The starting design is a 74-residue minibinder directed at a yippee-like protein from Saliceae.

Target sequence: MGRLFLVDLEGSSYSCKHCRTPLALKDDIISKYFCSRNSRAYLFYNVENVTFGPKEDRMMITGKHTVADIYCVVCGSILGWKYIYAYVKAHKYKEGWFVIERCKVLNPAGTPYEANQEVQVGQQTPNGQETWMAQEAQAGGGIDVDNA

Starting binder sequence: PRAPRLIRRLLGMIERLEEAGRTREAAALGNATYEARRRPSLRERLARRFGVTESSEAEIPIESLGEILEMAAQ

The two are predicted to dock like this:
Amino acid sequence: MGRLFLVDLEGSSYSCKHCRTPLALKDDIISKYFCSRNSRAYLFYNVENVTFGPKEDRMMITGKHTVADIYCVVCGSILGWKYIYAYVKAHKYKEGWFVIERCKVLNPAGTPYEANQEVQVGQQTPNGQETWMAQEAQAGGGIDVDNA
Amino acid sequence: PRAPRLIRRLLGMIERLEEAGRTREAAALGNATYEARRRPSLRERLARRFGVTESSEAEIPIESLGEILEMAAQ
Repeated sequence: MGRLFLVDLEGSSYSCKHCRTPLALKDDIISKYFCSRNSRAYLFYNVENVTFGPKEDRMMITGKHTVADIYCVVCGSILGWKYIYAYVKAHKYKEGWFVIERCKVLNPAGTPYEANQEVQVGQQTPNGQETWMAQEAQAGGGIDVDNA
Repeated sequence: PRAPRLIRRLLGMIERLEEAGRTREAAALGNATYEARRRPSLRERLARRFGVTESSEAEIPIESLGEILEMAAQ
């Protein structure tokens, strides 16, 4: 019995793009309309087979939060973050939930997400593609602790 | 277990309010959503009132926001 123990996920799941470790069930998606600085992201109720970085306060587009980055337990690829605490009351409903950048995973069919050219999250392109950025800009935030 | 379907519907409503520029209303619904996460009886009452079941896919109309906020305040 080795040091690395993986949780099996029963159902259609997203997996690490690099090593195919299962991470999150499709049925655990709460929202597909989140973002990181560089890409679209999905909000999940639960994510397995990850390790956590240090808890850090970050000023996110939706206000100050404490988050911990999450990494694939097998290959160490950074995947996104867990909301630990939200300082703005209106965003506390996200506490405990996980964000995964979709460009870091394979979908349940085993197919990567095509970045199509580039990811220009948070920047206005010459053609004024700010509409989805405004939606994403109003999402995000959260905390709490158990890695001691 | 899986996230309650009511919570997913409320989050969708928050996103629609923010898309429409109705940010103060979205914030109020965020507060109510947090209460629904904490209070199973509120969650059940909202789900029953708006017909949210495991098999239901209907969105809750934005016009129902005031009623949702009133129920959360009880």

All structures and binding effects described here are computed predictions, and none is an experimental measurement.

The binder meets the target with its N-terminal loop and two helices. In the loop, R2 lies against target D27 and A3 against target Y45. Along helix 1, I7 rests on target W97, and L11 and I14 on target Y93. From the same helix, R8 hydrogen-bonds to the backbone of target D27 and I29, and E15 to target S31. Helix 2 sets N31, T33, Y34 and R37 against the target stretch from K89 to W97.

Each candidate makes one substitution in the working design, meaning the best binder so far, and is compared with it.

The first candidate is R2→Y, at the loop arginine that lies against target D27. It is predicted to bind worse. No reliable pose emerges, so the tyrosine's contacts are unknown. A positive side chain suits a neighbouring aspartate, and a neutral ring probably gives up that attraction.

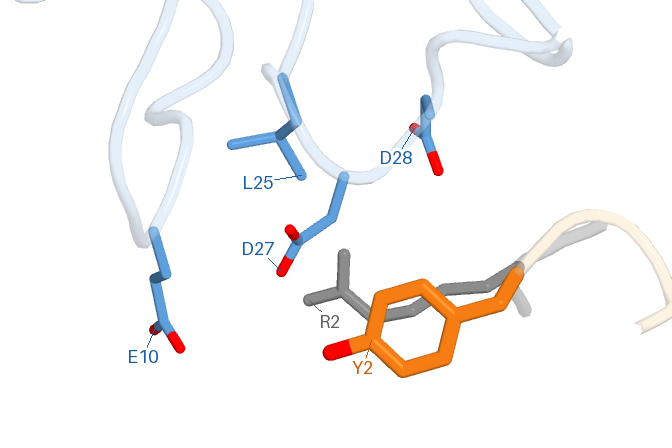
Binder R2→Y near target D27 and D28, with the old side chain in gray, the new one in orange and target residues in blue. The close-ups each come from a single predicted structure, whose polar contacts are dashed; the text goes by what most predictions agree on, which may be fewer bonds.

In helix 1, E18→Q changes a glutamate that only grazes target A139. Computed binding goes down sharply, and the binder's placement becomes uncertain. Glutamine keeps the shape of glutamate without its charge, which suggests an electrostatic effect, but so faint a contact does not explain the size of the loss.

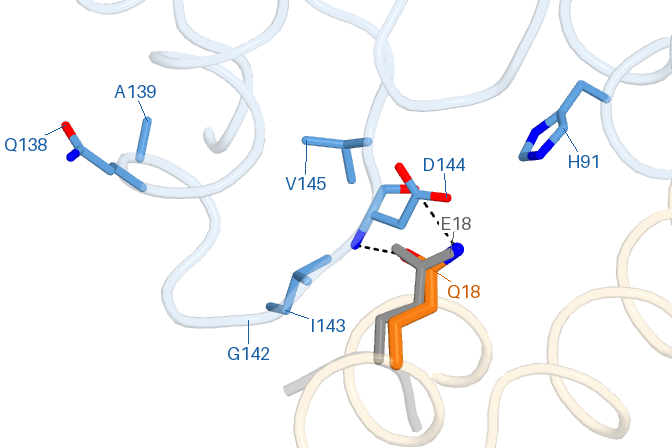
Binder E18→Q, with target H91, A139 and D144.

E15→D shortens the helix 1 glutamate that hydrogen-bonds to target S31. The modelled interface deteriorates greatly, leaving no dependable pose. Since the charge is unchanged, reach is a likely cause: with one methylene fewer, the carboxylate may fall short of the serine. Aspartate is also less comfortable in a helix.

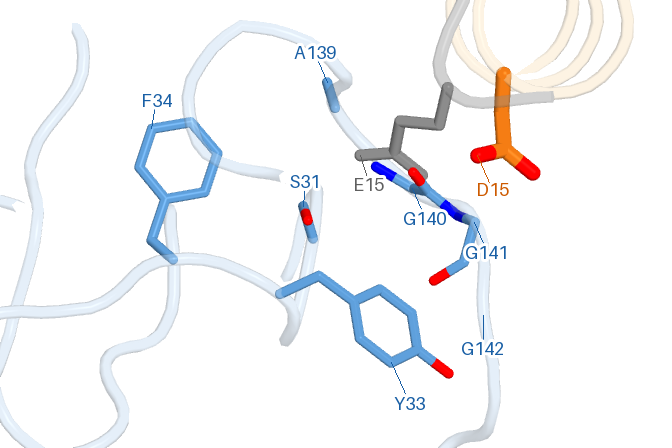
Binder E15→D, with target S31, Y33 and F34.

On helix 2, A27→F puts an aromatic ring where alanine lightly brushes target A90. This is predicted to be strongly deleterious. The complex cannot be modelled with confidence, perhaps because a gap that accepts a methyl group has no room for a ring.

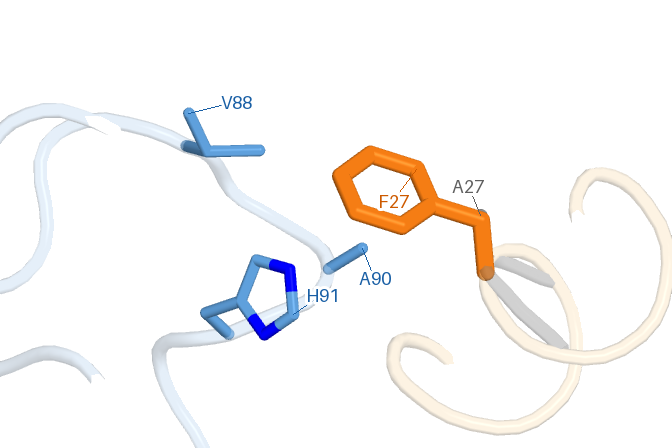
Binder A27→F laid onto the working design's pose, with target V88, A90 and H91.

L11→K exchanges the helix 1 leucine resting on target Y93 for lysine. The candidate is predicted to bind far worse, and its position on the target is unresolved. Burying a charged amine means stripping away its water, a cost that this largely nonpolar patch probably cannot repay.

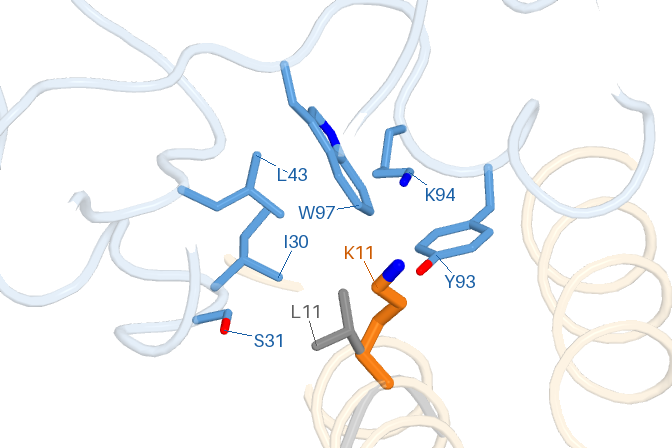
Binder L11→K superimposed on the working design's pose, with target I30, Y93 and W97.

Back in the loop, A3→R replaces the alanine that touches target Y45. The substitution is predicted to destabilize the complex. Arginine finds no lasting partner on the target, so the binder seems to surrender a small nonpolar contact and get nothing in exchange.

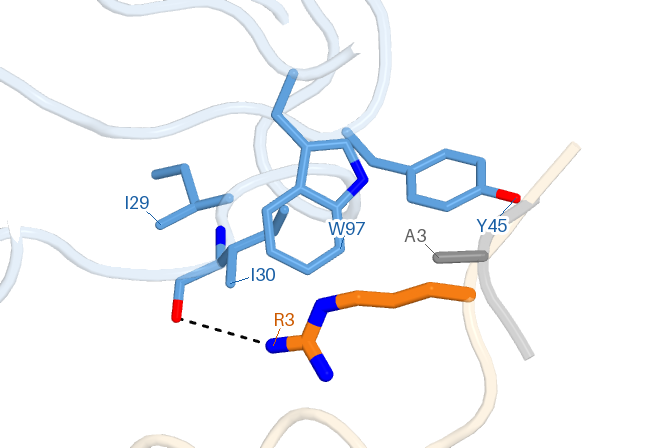
Binder A3→R, with target I30, Y45 and W97.

E18→R reverses the charge of the glutamate that skims target A139. Computed binding goes down, and no trustworthy pose results. Both replacements at this position remove an acid, so the negative charge may matter. Yet reversal costs less than neutralization, which warns against an explanation based on charge alone.

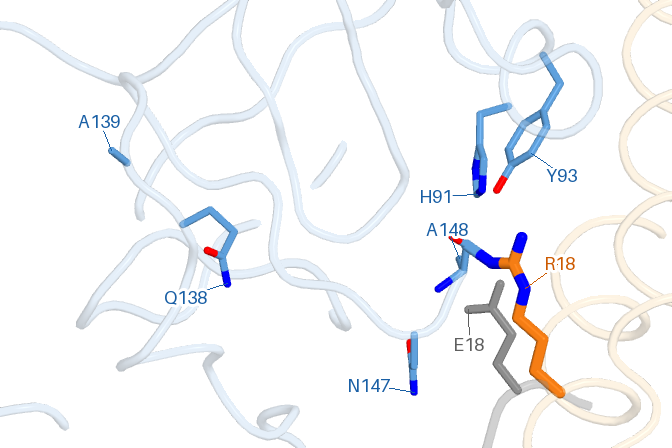
Binder E18→R, with target H91, Y93, A139 and A148.

R37→Y alters a helix 2 arginine with two roles: it hydrogen-bonds to the backbone of target Y93 and E95, and it lies against target Y93 and W97. The change is predicted to destabilize the complex severely. New contacts cannot be assigned. Tyrosine offers a flat surface, but probably cannot reproduce the way a guanidinium group donates hydrogen bonds to several carbonyls at once.

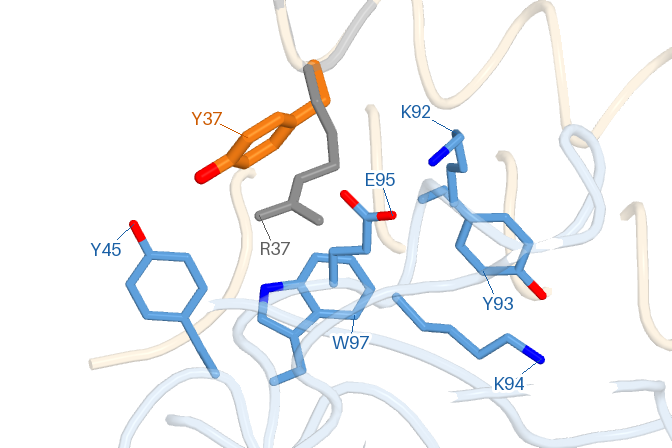
Binder R37→Y laid onto the working design's pose, with target Y93, E95 and W97.

A3→V places a branched side chain at the loop alanine beside target Y45. It is predicted to be neutral, so alanine stays. Valine keeps the contact with target Y45 and also reaches target I30. Set beside the arginine result, this suggests that a compact nonpolar group is sufficient here, and that extra contact need not bring a gain.

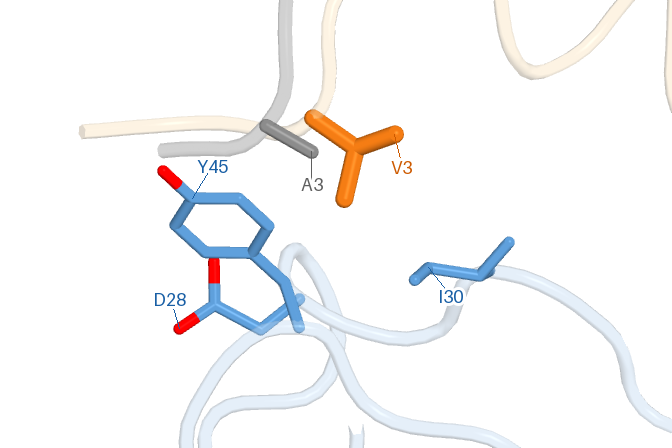
Binder A3→V, with target D28, I30 and Y45.

R37→I puts an aliphatic residue in place of the arginine that bonds to the target backbone and leans on target Y93 and W97. Computed binding falls steeply, with no settled pose. Neither an aromatic nor an aliphatic group stands in for arginine, which points to its combination of length, charge and hydrogen bonding.

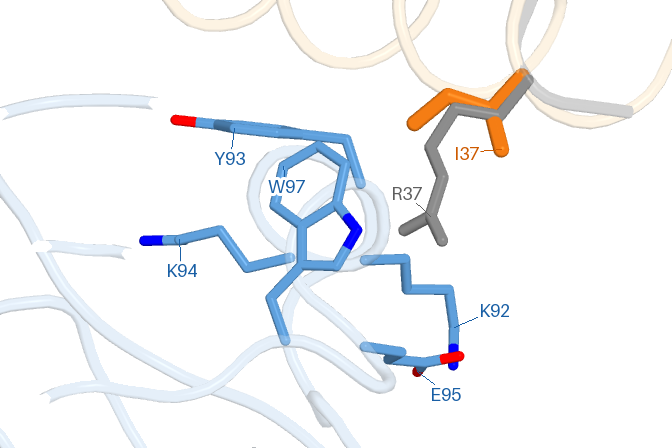
Binder R37→I superimposed on the working design's pose, with target Y93, E95 and W97.

In helix 1, I7→R replaces the isoleucine that sits on target W97. The modelled interface deteriorates badly, and the arginine cannot be placed reliably. Although arginine can stack on tryptophan, this site probably depends on a snug hydrophobic fit that a long, charged chain does not provide.

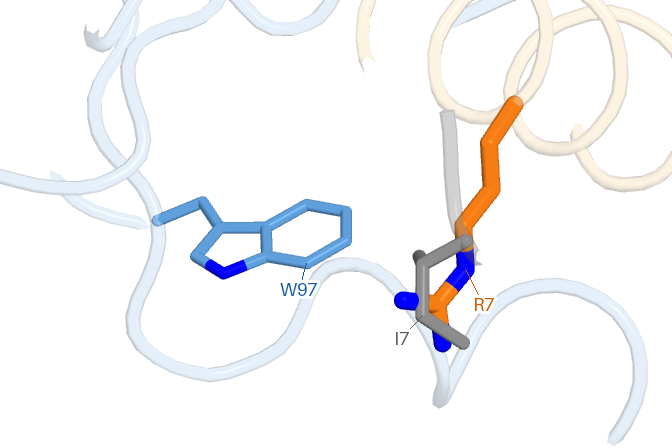
Binder I7→R laid onto the working design's pose, with target W97.

G30→E adds a side chain where a helix 2 glycine just meets target A90 and Y93. This candidate is predicted to bind much worse and has no well-defined pose. Glycine may be what lets the helix approach so closely, in which case glutamate would crowd the target surface.

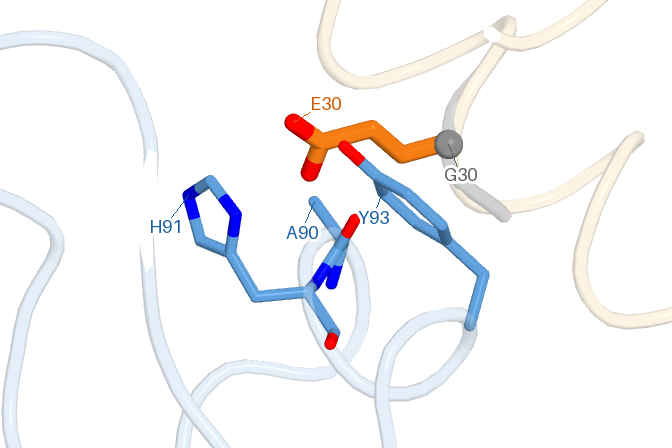
Binder G30→E superimposed on the working design's pose, with target A90, H91 and Y93.

One residue along, N31→E changes an asparagine that contacts target K89 and hydrogen-bonds to the backbone of target A90. The modelled interface improves, and E31 enters the working design. Glutamate loses the hydrogen bond but stays against target K89. Attraction between opposite charges is the likely benefit, although no salt bridge is seen.

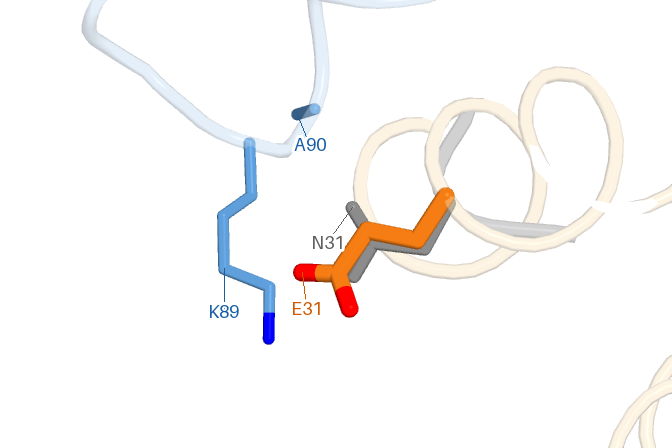
Binder N31→E, with target K89 and A90.

E19→A trims a helix 1 glutamate that has no persistent contact with the target. The substitution is predicted to be beneficial and is carried forward with E31. Alanine has no regular partner either, so contacts do not explain the gain. It may steady the helix, or relieve repulsion among the binder's neighbouring glutamates.

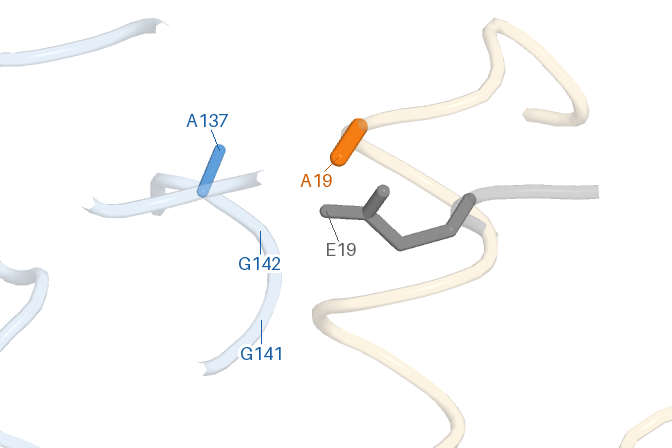
Binder E19→A, with target A137, G141 and G142.

E31→Y swaps the glutamate lying against target K89 for an aromatic residue. Computed binding goes down, and the working design keeps E31. Tyrosine still touches the lysine, as asparagine and glutamate do. The acid is favored over both neutral residues, which supports the idea that charge is what distinguishes them.

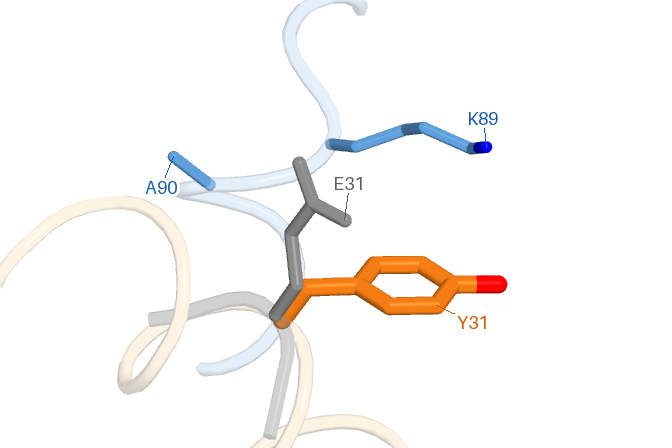
Binder E31→Y, with target K89 and A90.

R8→V removes the helix 1 arginine that hydrogen-bonds to the backbone of target D27 and I29. The candidate is predicted to bind better and becomes the working design. Valine itself only brushes target I29 and I30, but the binder shifts. Its A3 now lies against target D28 and forms a backbone hydrogen bond with it, while its P4 meets target Y45. The gain therefore appears to be indirect, with a shorter side chain allowing the loop to settle onto the target.

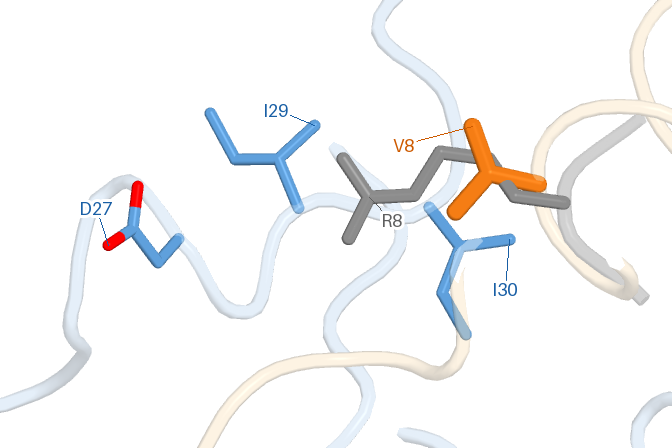
Binder R8→V, with target D27, I29 and I30.

V8→A shrinks the same position further, from a valine in light contact with target I29 and I30. This is predicted to be highly deleterious, so valine remains. Alanine keeps only a faint touch on target I30, and binder A3 loses both its hydrogen bond and its packing with target D28. Position 8 seems to act as a spacer, where intermediate bulk seats the loop better than either arginine or alanine.

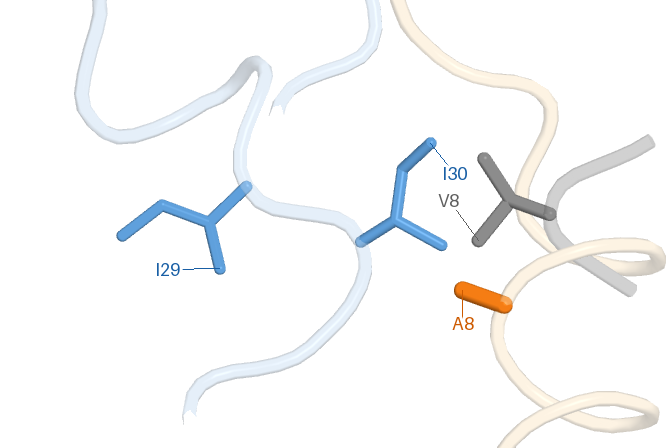
Binder V8→A, with target I29 and I30.

L11→V shortens a leucine that, in the current pose, rests on target I30 and Y93. Computed binding goes up, and the substitution is kept. Valine holds both contacts and adds target W97. Together with the lysine result, this suggests a hydrophobic site into which a compact, branched side chain fits more closely.

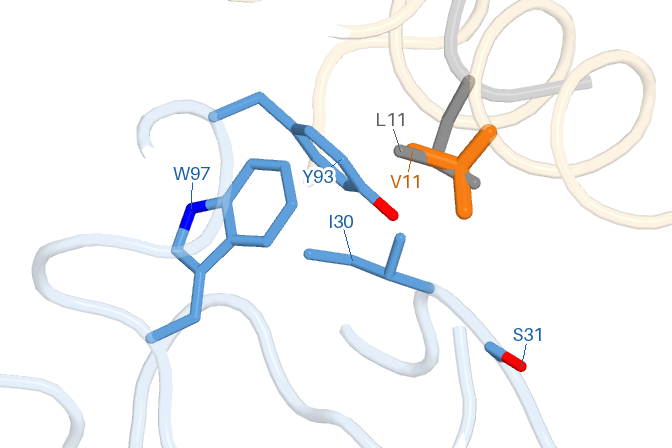
Binder L11→V, with target I30, S31, Y93 and W97.

The best design of the series combines R8→V, L11→V, E19→A and N31→E. It is predicted to bind far better than the start, and its interface is modelled with confidence. In this complex, binder R2 forms a salt bridge with target D27, and binder R5 hydrogen-bonds to that residue's backbone. Binder E15 keeps its bond to target S31 and also lies against target Y33 and A148.

Final binder sequence: PRAPRLIVRLVGMIERLEAAGRTREAAALGEATYEARRRPSLRERLARRFGVTESSEAEIPIESLGEILEMAAQ

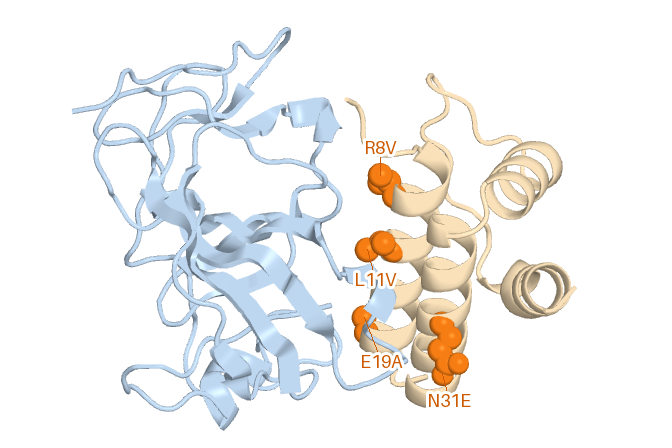
The whole final complex, with the target in pale blue, the binder in pale orange and the side chains that differ from the start as orange spheres.

Against this target, the predictions favor a hydrophobic core over target I30, Y93 and W97. The binder supplies it with I7, V11 and I14 from helix 1, while T33 and Y34 from helix 2 also cover target Y93. Around that core they favor specific polar partners: arginine at binder position 37 for the backbone of target Y93 and E95, the full reach of glutamate at 15 for target S31, arginine at 2 for target D27, and an acid at 31 beside target K89.

Binder positions with little direct contact matter as well. The predictions prefer a small nonpolar residue at 3, valine at 8, glutamate at 18 and alanine at 19. They argue against positive charge at 3, 7 or 11, added bulk at 27 or 30, shortening E15 or V8, and trading R37 for a side chain that mainly offers packing.